# Side-chain chemistry at a nanobody interface with a Malassezia ACB domain

The site on the ACB domain-containing protein from Malassezia posed a mixed chemical problem. Its largely helical surface interleaved lysine and arginine with glutamines and hydrophobic side chains, so a binder had to cover nonpolar patches without stranding the charges beside them. All structures and binding changes described here were computed predictions rather than measurements.

Target sequence: MSDAQFQKAVEIIRNLPKNSPAKVTQAQQLKFYSLYKQATEGDCNTQRPGMLDLTGRAKWDAWNKVKGMSGEQAKKEYVDTFFEVFEPLKDDAEFAKYFEEIKNVA

Starting nanobody: QVQLQESGGGLEQPGGSLRLSCATSGVNFDAILVGWYRQAPGKQRELVATFLVDDRIFYADFVEGRFTISRDNAKNTVYLQMNGLRPEDTAVYYCHAADLNMGGDGSDHYWGQGTQVTVSS

The predicted pose of the binder on its target:
Amino acid sequence: MSDAQFQKAVEIIRNLPKNSPAKVTQAQQLKFYSLYKQATEGDCNTQRPGMLDLTGRAKWDAWNKVKGMSGEQAKKEYVDTFFEVFEPLKDDAEFAKYFEEIKNVA
Amino acid sequence: QVQLQESGGGLEQPGGSLRLSCATSGVNFDAILVGWYRQAPGKQRELVATFLVDDRIFYADFVEGRFTISRDNAKNTVYLQMNGLRPEDTAVYYCHAADLNMGGDGSDHYWGQGTQVTVSS
Repeated sequence: MSDAQFQKAVEIIRNLPKNSPAKVTQAQQLKFYSLYKQATEGDCNTQRPGMLDLTGRAKWDAWNKVKGMSGEQAKKEYVDTFFEVFEPLKDDAEFAKYFEEIKNVA
Repeated sequence: QVQLQESGGGLEQPGGSLRLSCATSGVNFDAILVGWYRQAPGKQRELVATFLVDDRIFYADFVEGRFTISRDNAKNTVYLQMNGLRPEDTAVYYCHAADLNMGGDGSDHYWGQGTQVTVSS
């Protein structure tokens, strides 16, 4: 799994519209976030946000759970998660293109 | 475009009940955290009840078991059942949605226009 594949998957995720046909759950969003943070910043090294920062706490908890994972493993799991989550859209014209873009950068 | 539209507010007597609704559109309902805040005159907006990740629910202490949050995923709608209303529950009630923003650090927050709940003293 190459760093270029990881960077392409991140780019695609960042540019997905809010009303995309992809049915990404809260848990899947947190998984992408946690792997991105682990891959780019390493182990969670901040304090857990206050109780009323609900989204911040959820994101922090997800990042903290992957503590100890290597950056290389986090990149690999990010790309694997992309293919797993968006597999139901593999025949959609845009998502089929995204899959080929990721595969072909290696 | 994300939109949140509250309804169901009104005037009630102490001990009465109201059911608030919030219809959402322009976003994947399964991907957001939805909940209810309120703001009384002269006070800051405060959290009332919200869904957390993994279907967990948070209620503010002042709710004291009187309110129940629920949702209907088929209708992209979140509800607040308010029982045992008290004069201090008088406020504008706002629907809130948070997008976790899986591609970045910040979260996006969306608010409805609010619905007035008034409980006579």

Residues were numbered sequentially along each chain, without an antibody numbering scheme. Every change was made to the binder and compared with the reference, the best design up to that point.

## 1. G104N and Y110R

Between the reference and the G104N, Y110R variant, the better predicted binder was the reference. In CDR3, G104 had hydrogen-bonded through its backbone to target K59, whereas asparagine lay against target R14. Binder D105 also lost its backbone bond to K59, suggesting a displaced loop. R110 gave up the tyrosine's faint contact with target K18.

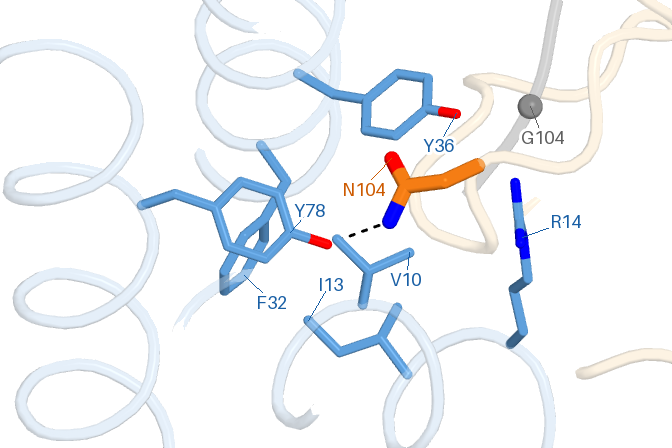
G104N near target I13, R14 and Y36, with the old side chain in gray, the new in orange and target residues in blue. The close-ups each come from a single predicted structure, whose polar contacts are dashed; the discussion ignores those that don't recur across predictions.

## 2. G106Y and S107Y

With G106Y and S107Y, predicted binding fell sharply. These CDR3 positions had supplied a backbone hydrogen bond to target K59 and a side-chain bond to target T55. The variant could not be placed reliably, so crowding by two adjacent rings remained only a possible cause.

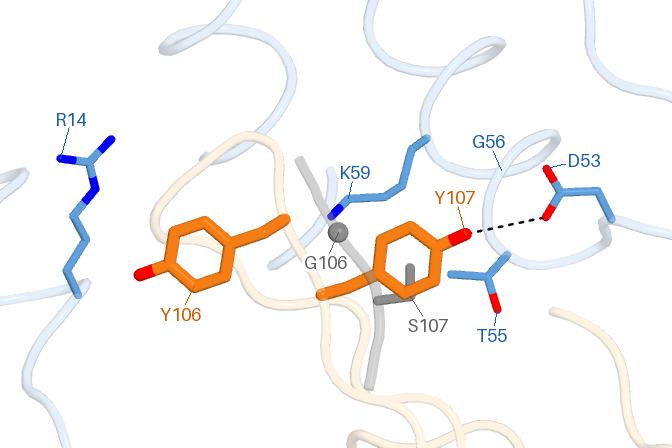
G106Y and S107Y near target R14, T55 and K59.

## 3. N28F, I32V and N101L

Introducing N28F, I32V and N101L brought a large decline in modelled binding. In CDR1, F28 gained packing against target L16 and S20, but V32 lacked the isoleucine's backbone bond to target Q26. In CDR3, L101 reached target I13, Q29 and F32, while binder L100 and G104 lost their bonds to target K59. New hydrophobic contact apparently did not repay the lost hydrogen bonds.

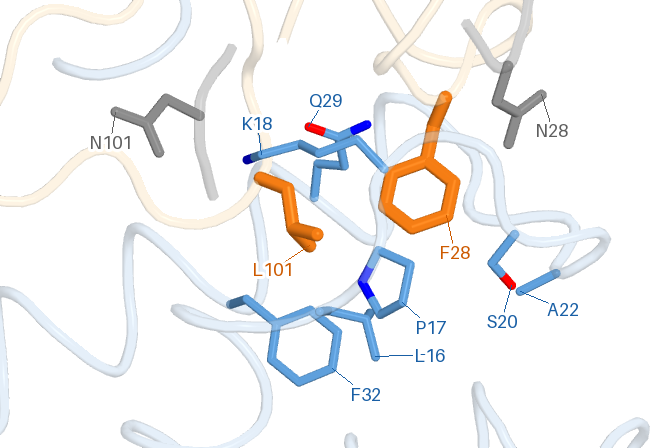
N28F and N101L near target L16, S20, Q29 and F32.

## 4. T50V and Y110R

T50V with Y110R appeared to harm predicted binding severely. T50 in CDR2 had only grazed target L54, and Y110 target K18. No dependable complex emerged, and such marginal contacts did not explain the result.

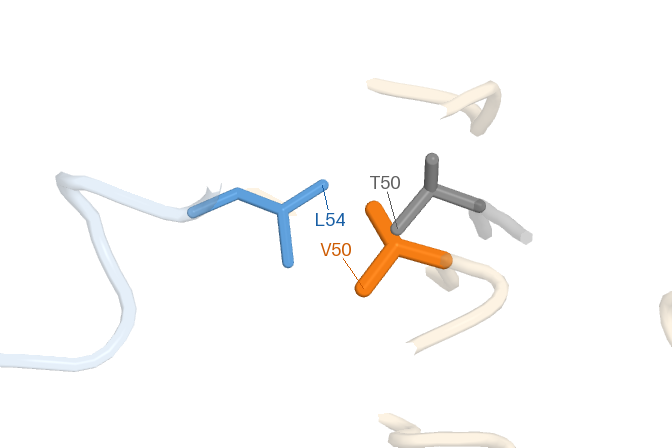
T50V beside target L54.

## 5. L52M and S107Q

Neither the reference nor the L52M, S107Q variant was clearly the better predicted binder. Methionine in CDR2 covered target L54 as leucine had, consistent with their similar hydrophobicity. Q107 abandoned the serine's hydrogen bond to target T55, suggesting that this bond was dispensable. The reference was kept.

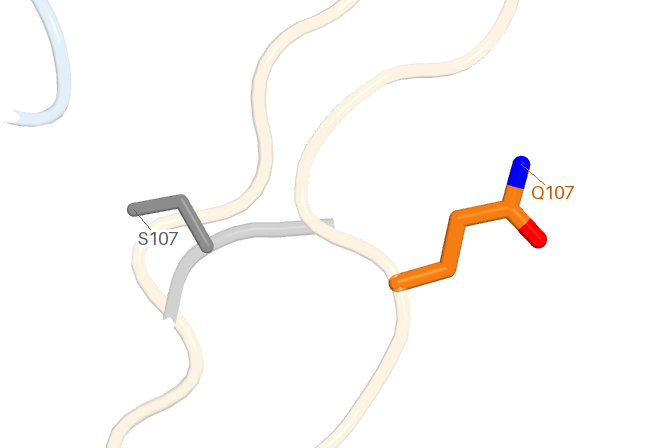
S107Q, with the old binder laid onto the new pose and no target residue close enough to draw.

## 6. L52T, F58I and G104V

With L52T, F58I and G104V, computed binding stayed about level. T52 lost the leucine's contact with target L54, which the previously unengaged position 58 now brushed. V104 rested against target R14 and retained the backbone bond to target K59, so glycine did not seem essential there. None of these changes was adopted.

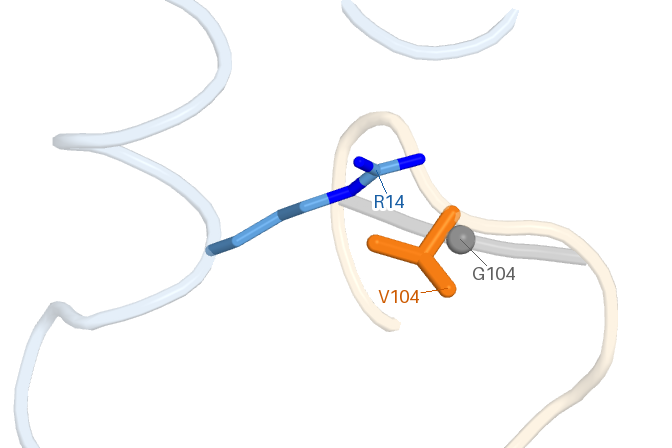
G104V beside target R14.

## 7. S107G and D108Y

The changes S107G and D108Y led to a decline in predicted binding. Glycine removed the hydroxyl that had bonded to target T55, and Y108 replaced a salt bridge to target K18 with packing alone. Since losing the serine bond had been tolerated in variant 5, the missing charge pair was the likelier cause.

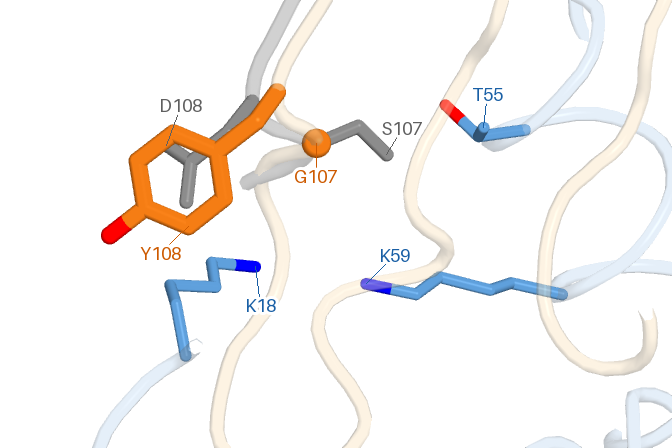
S107G and D108Y near target K18, T55 and K59.

## 8. L33F and S107D

L33F with S107D appeared to help predicted binding, and this variant became the reference. In CDR1, leucine had touched target T55, while the larger phenylalanine spanned both T55 and Q26. D107 exchanged the serine's bond to T55 for a salt bridge with target K59, and binder F58 settled against target L54. Broader packing and charge pairing were both plausible contributors.

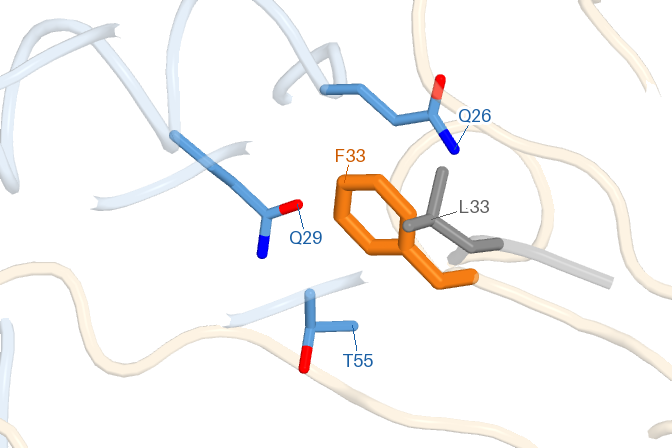
L33F near target Q26, Q29 and T55.

## 9. F33L and D105H

Between the reference and the F33L, D105H variant, the reference was by far the better predicted binder. Reverting to leucine gave up that position's packing on target Q26. In CDR3, D105 had formed a salt bridge with target K37 and hydrogen bonds with target Y33 and K59. Histidine, largely uncharged, made none of these and lay against target R14, probably adding to the cost of the reversion.

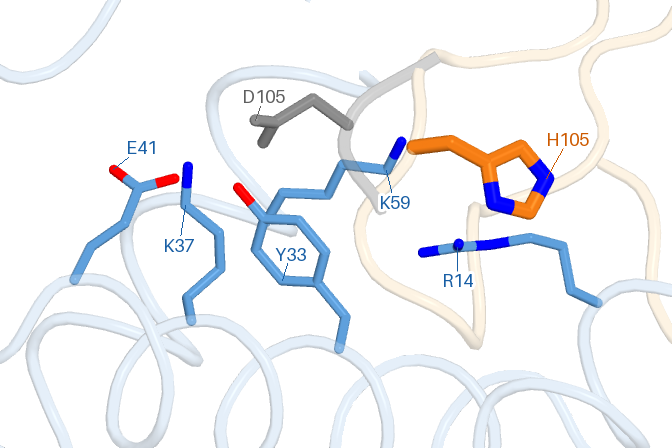
D105H near target R14, Y33, K37, E41 and K59.

## 10. L52T and D99L

With L52T and D99L, modelled binding rose, and both changes were carried forward. T52 kept contact with target L54. In CDR3, L99 traded a salt bridge to target K18 and a hydrogen bond to target Q29 for packing against K18. A lysine's aliphatic stem can accommodate leucine, and binder D108 still paired with its charge, which may have made the exchange favorable. Binder M102 also gained contact with target V24.

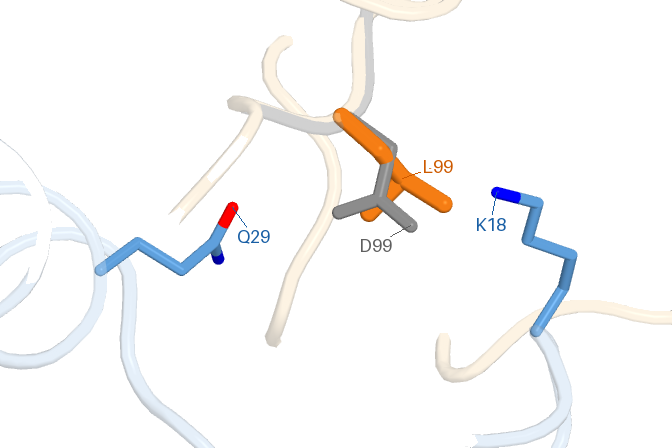
D99L near target K18 and Q29.

## 11. V53I and D105T

Introducing V53I and D105T produced a decline in predicted binding. In CDR2, isoleucine met target L30 just as valine had. Threonine lost the salt bridge to target K37 and instead touched target R14. The aspartate's attraction to K37 thus seemed to outweigh its repulsion from nearby target E41.

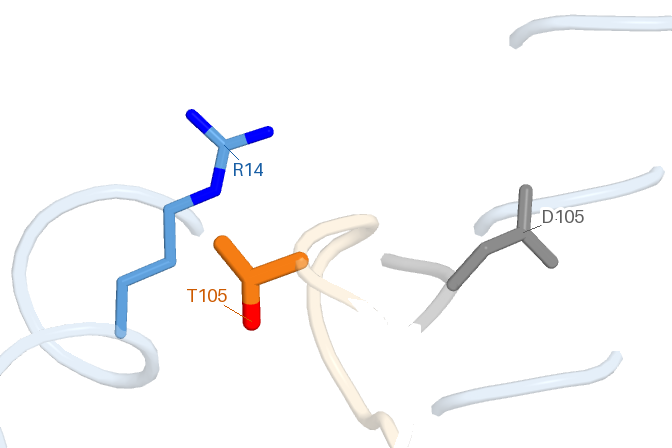
D105T beside target R14, with the old binder laid onto the new pose.

## 12. V27I, D30W and D108E

V27I, D30W and D108E together appeared to weaken predicted binding. E108 preserved the salt bridge to target K18, and position 27 remained peripheral. W30 gained a backbone bond to target Q29, but binder A31 lost its own, and binder F33 left target Q26. The bulky tryptophan may have shifted CDR1.

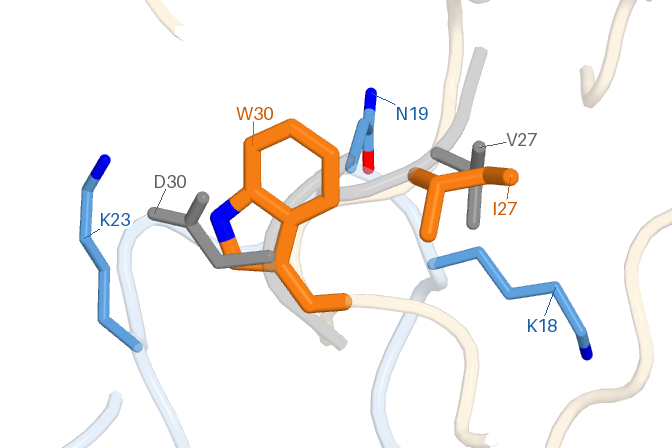
V27I and D30W near target K18, N19 and K23.

## 13. N101R and G104L

Between the reference and the N101R, G104L variant, the reference was much the better predicted binder. Both original residues had only skimmed target Y33. R101 found no stable partner, and L104 lay against target R14. Because valine had been tolerated at 104, the longer leucine or the added positive charge on this lysine-rich face may have been responsible.

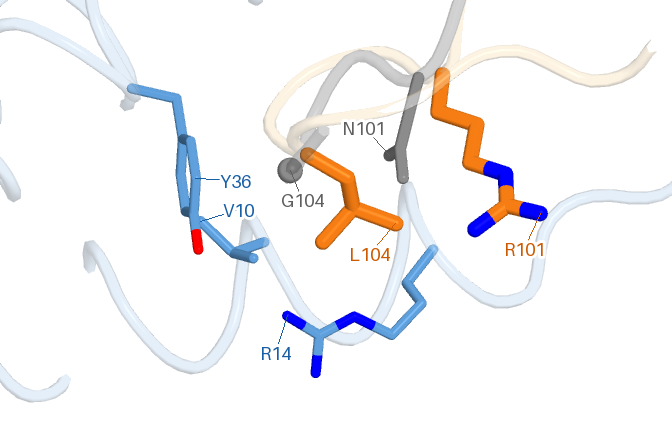
N101R and G104L near target V10, R14 and Y36.

## 14. F33V and D108N

With F33V and D108N, computed binding fell. Valine scarcely reached target Q26 and T55, which the aromatic ring had covered. Asparagine kept the aspartate's shape but lacked its charge, and the salt bridge to target K18 disappeared. Either loss could have accounted for the result.

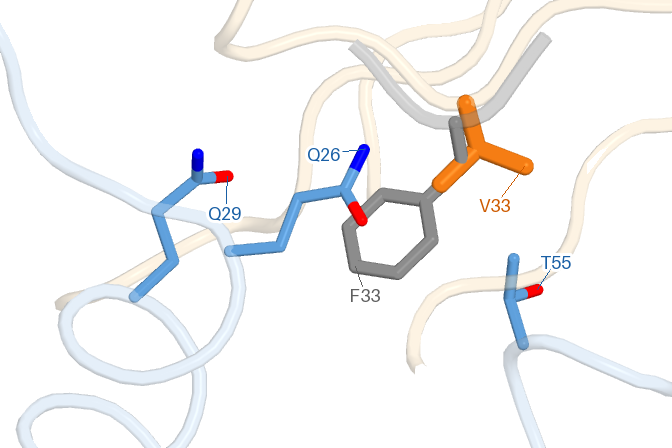
F33V near target Q26, Q29 and T55.

## 15. T50D and N101L

The changes T50D and N101L brought a decline in modelled binding. D50 sat closer to target L54 than threonine had, placing a carboxylate against a nonpolar side chain at a probable desolvation cost. L101, like the asparagine, merely brushed target Y33.

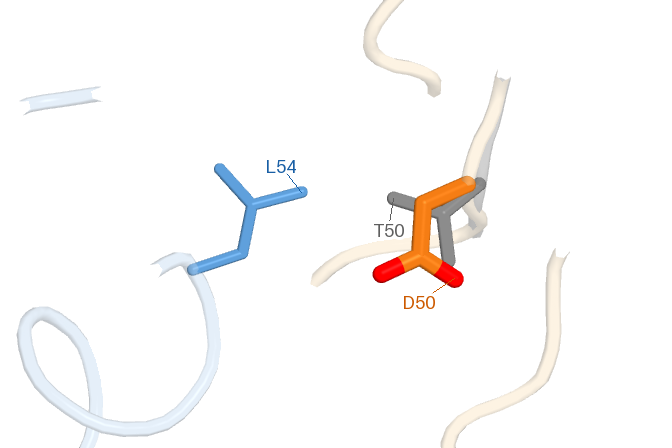
T50D beside target L54.

## 16. A98T and Y110Q

A98T with Y110Q appeared neutral for predicted binding, and the reference was retained. T98 gained a glancing contact with target T55, while Q110 lost one with target K18. Elsewhere, binder F33 and L100 left T55 as binder V27 and D108 packed against K18, shifts that may have cancelled.

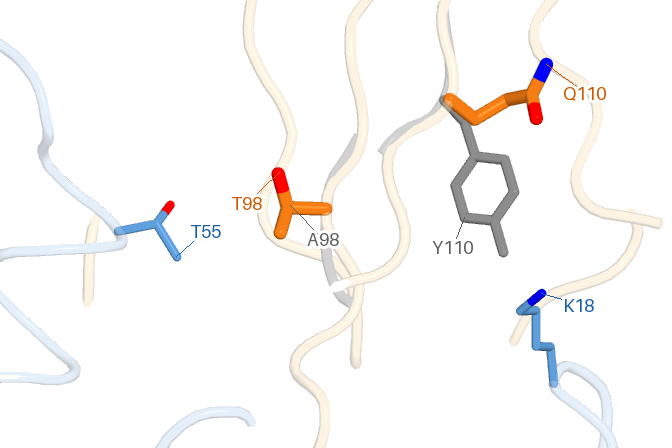
A98T and Y110Q near target K18 and T55.

## 17. I32V and F33R

Between the reference and the I32V, F33R variant, the better predicted binder was the reference. V32 kept the backbone bond to target Q26. R33 still lay along Q26, but hydrogen-bonded to target T55 instead of packing against it, and binder L100 lost its backbone bond to target Q29. A flexible cation seemed a poor substitute for the ring.

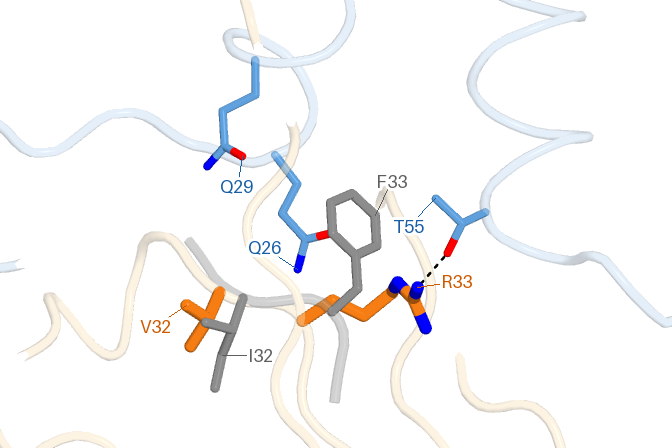
I32V and F33R near target Q26, Q29 and T55.

## 18. A31G, D55G and G106E

With A31G, D55G and G106E, predicted binding rose, and all three entered the reference. G31 in CDR1 preserved the backbone bond to target Q29, while positions 55 in CDR2 and 106 in CDR3 had no persistent target contact before or after. Binder N28 exchanged a bond to target A22 for packing against target K23. The contacts did not explain the gain, although altered loop flexibility or long-range electrostatics might have contributed.

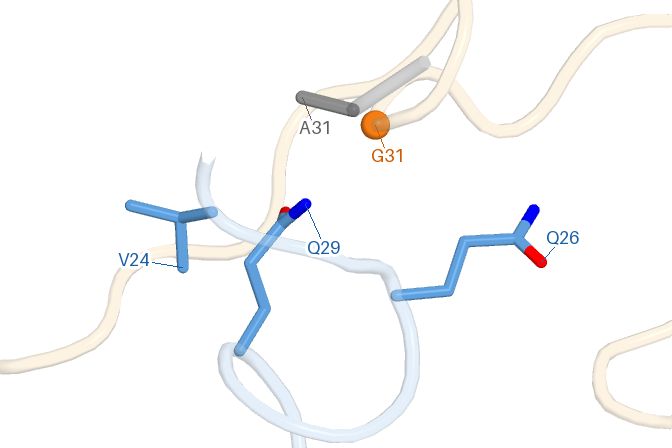
A31G near target V24, Q26 and Q29.

## 19. F58R and D105W

Introducing F58R and D105W caused a large decline in predicted binding. In CDR2, F58 had covered target L52 and L54; arginine kept L54 but left L52 and bonded to the backbone of target M51. W105 packed against target V10, I13 and R14, forfeiting the salt bridge to target K37 and the backbone bond to target K59. Added nonpolar contact apparently could not offset these losses.

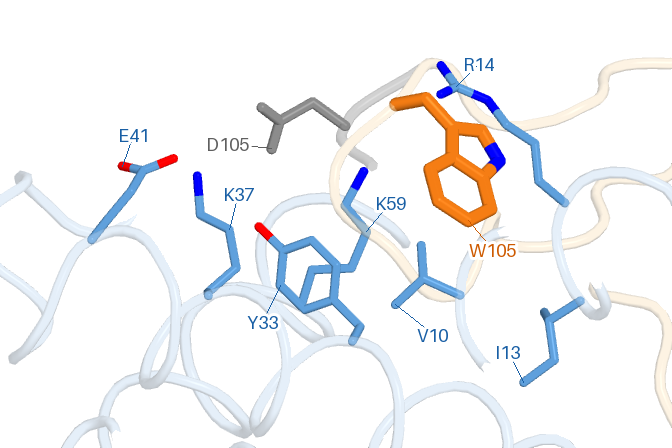
D105W near target V10, I13, R14, K37 and K59.

## The best design and what the target favored

Variant 18 was the best overall, combining A31G, L33F, L52T, D55G, D99L, G106E and S107D. Its predicted binding far exceeded that of the starting nanobody, and its interface was modelled with confidence.

Final nanobody: QVQLQESGGGLEQPGGSLRLSCATSGVNFDGIFVGWYRQAPGKQRELVATFTVDGRIFYADFVEGRFTISRDNAKNTVYLQMNGLRPEDTAVYYCHAALLNMGGDEDDHYWGQGTQVTVSS

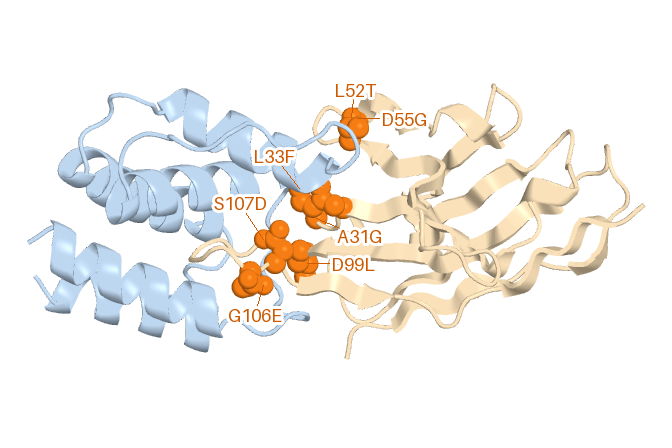
The final complex, with the target in pale blue, the binder in pale orange and side chains differing from the start as orange spheres.

The predictions favored acidic CDR3 side chains facing the target's lysines: binder D105 with K37, D107 with K59 and D108 with K18. They also favored an aromatic ring at binder position 33, across target Q26 and T55, and retained hydrophobic cover from binder V53 on target L30 and binder F58 on target L52 and L54. Binder L100 packed against target Q29, L30 and K59, and binder M102 against target I13, V24, Q29 and F32, although neither was varied. Backbone bonds from binder G31, I32 and G103 secured the loops.

The predictions disfavored removing the charge at binder 105 or 108, replacing F33 with a smaller or cationic residue, placing a carboxylate against target L54, and introducing tyrosines at 106 and 107 together. Since changes always came in groups, these preferences remained inferences. Overall, hydrophobic packing appeared most useful where it left each of the three lysines with an acidic partner.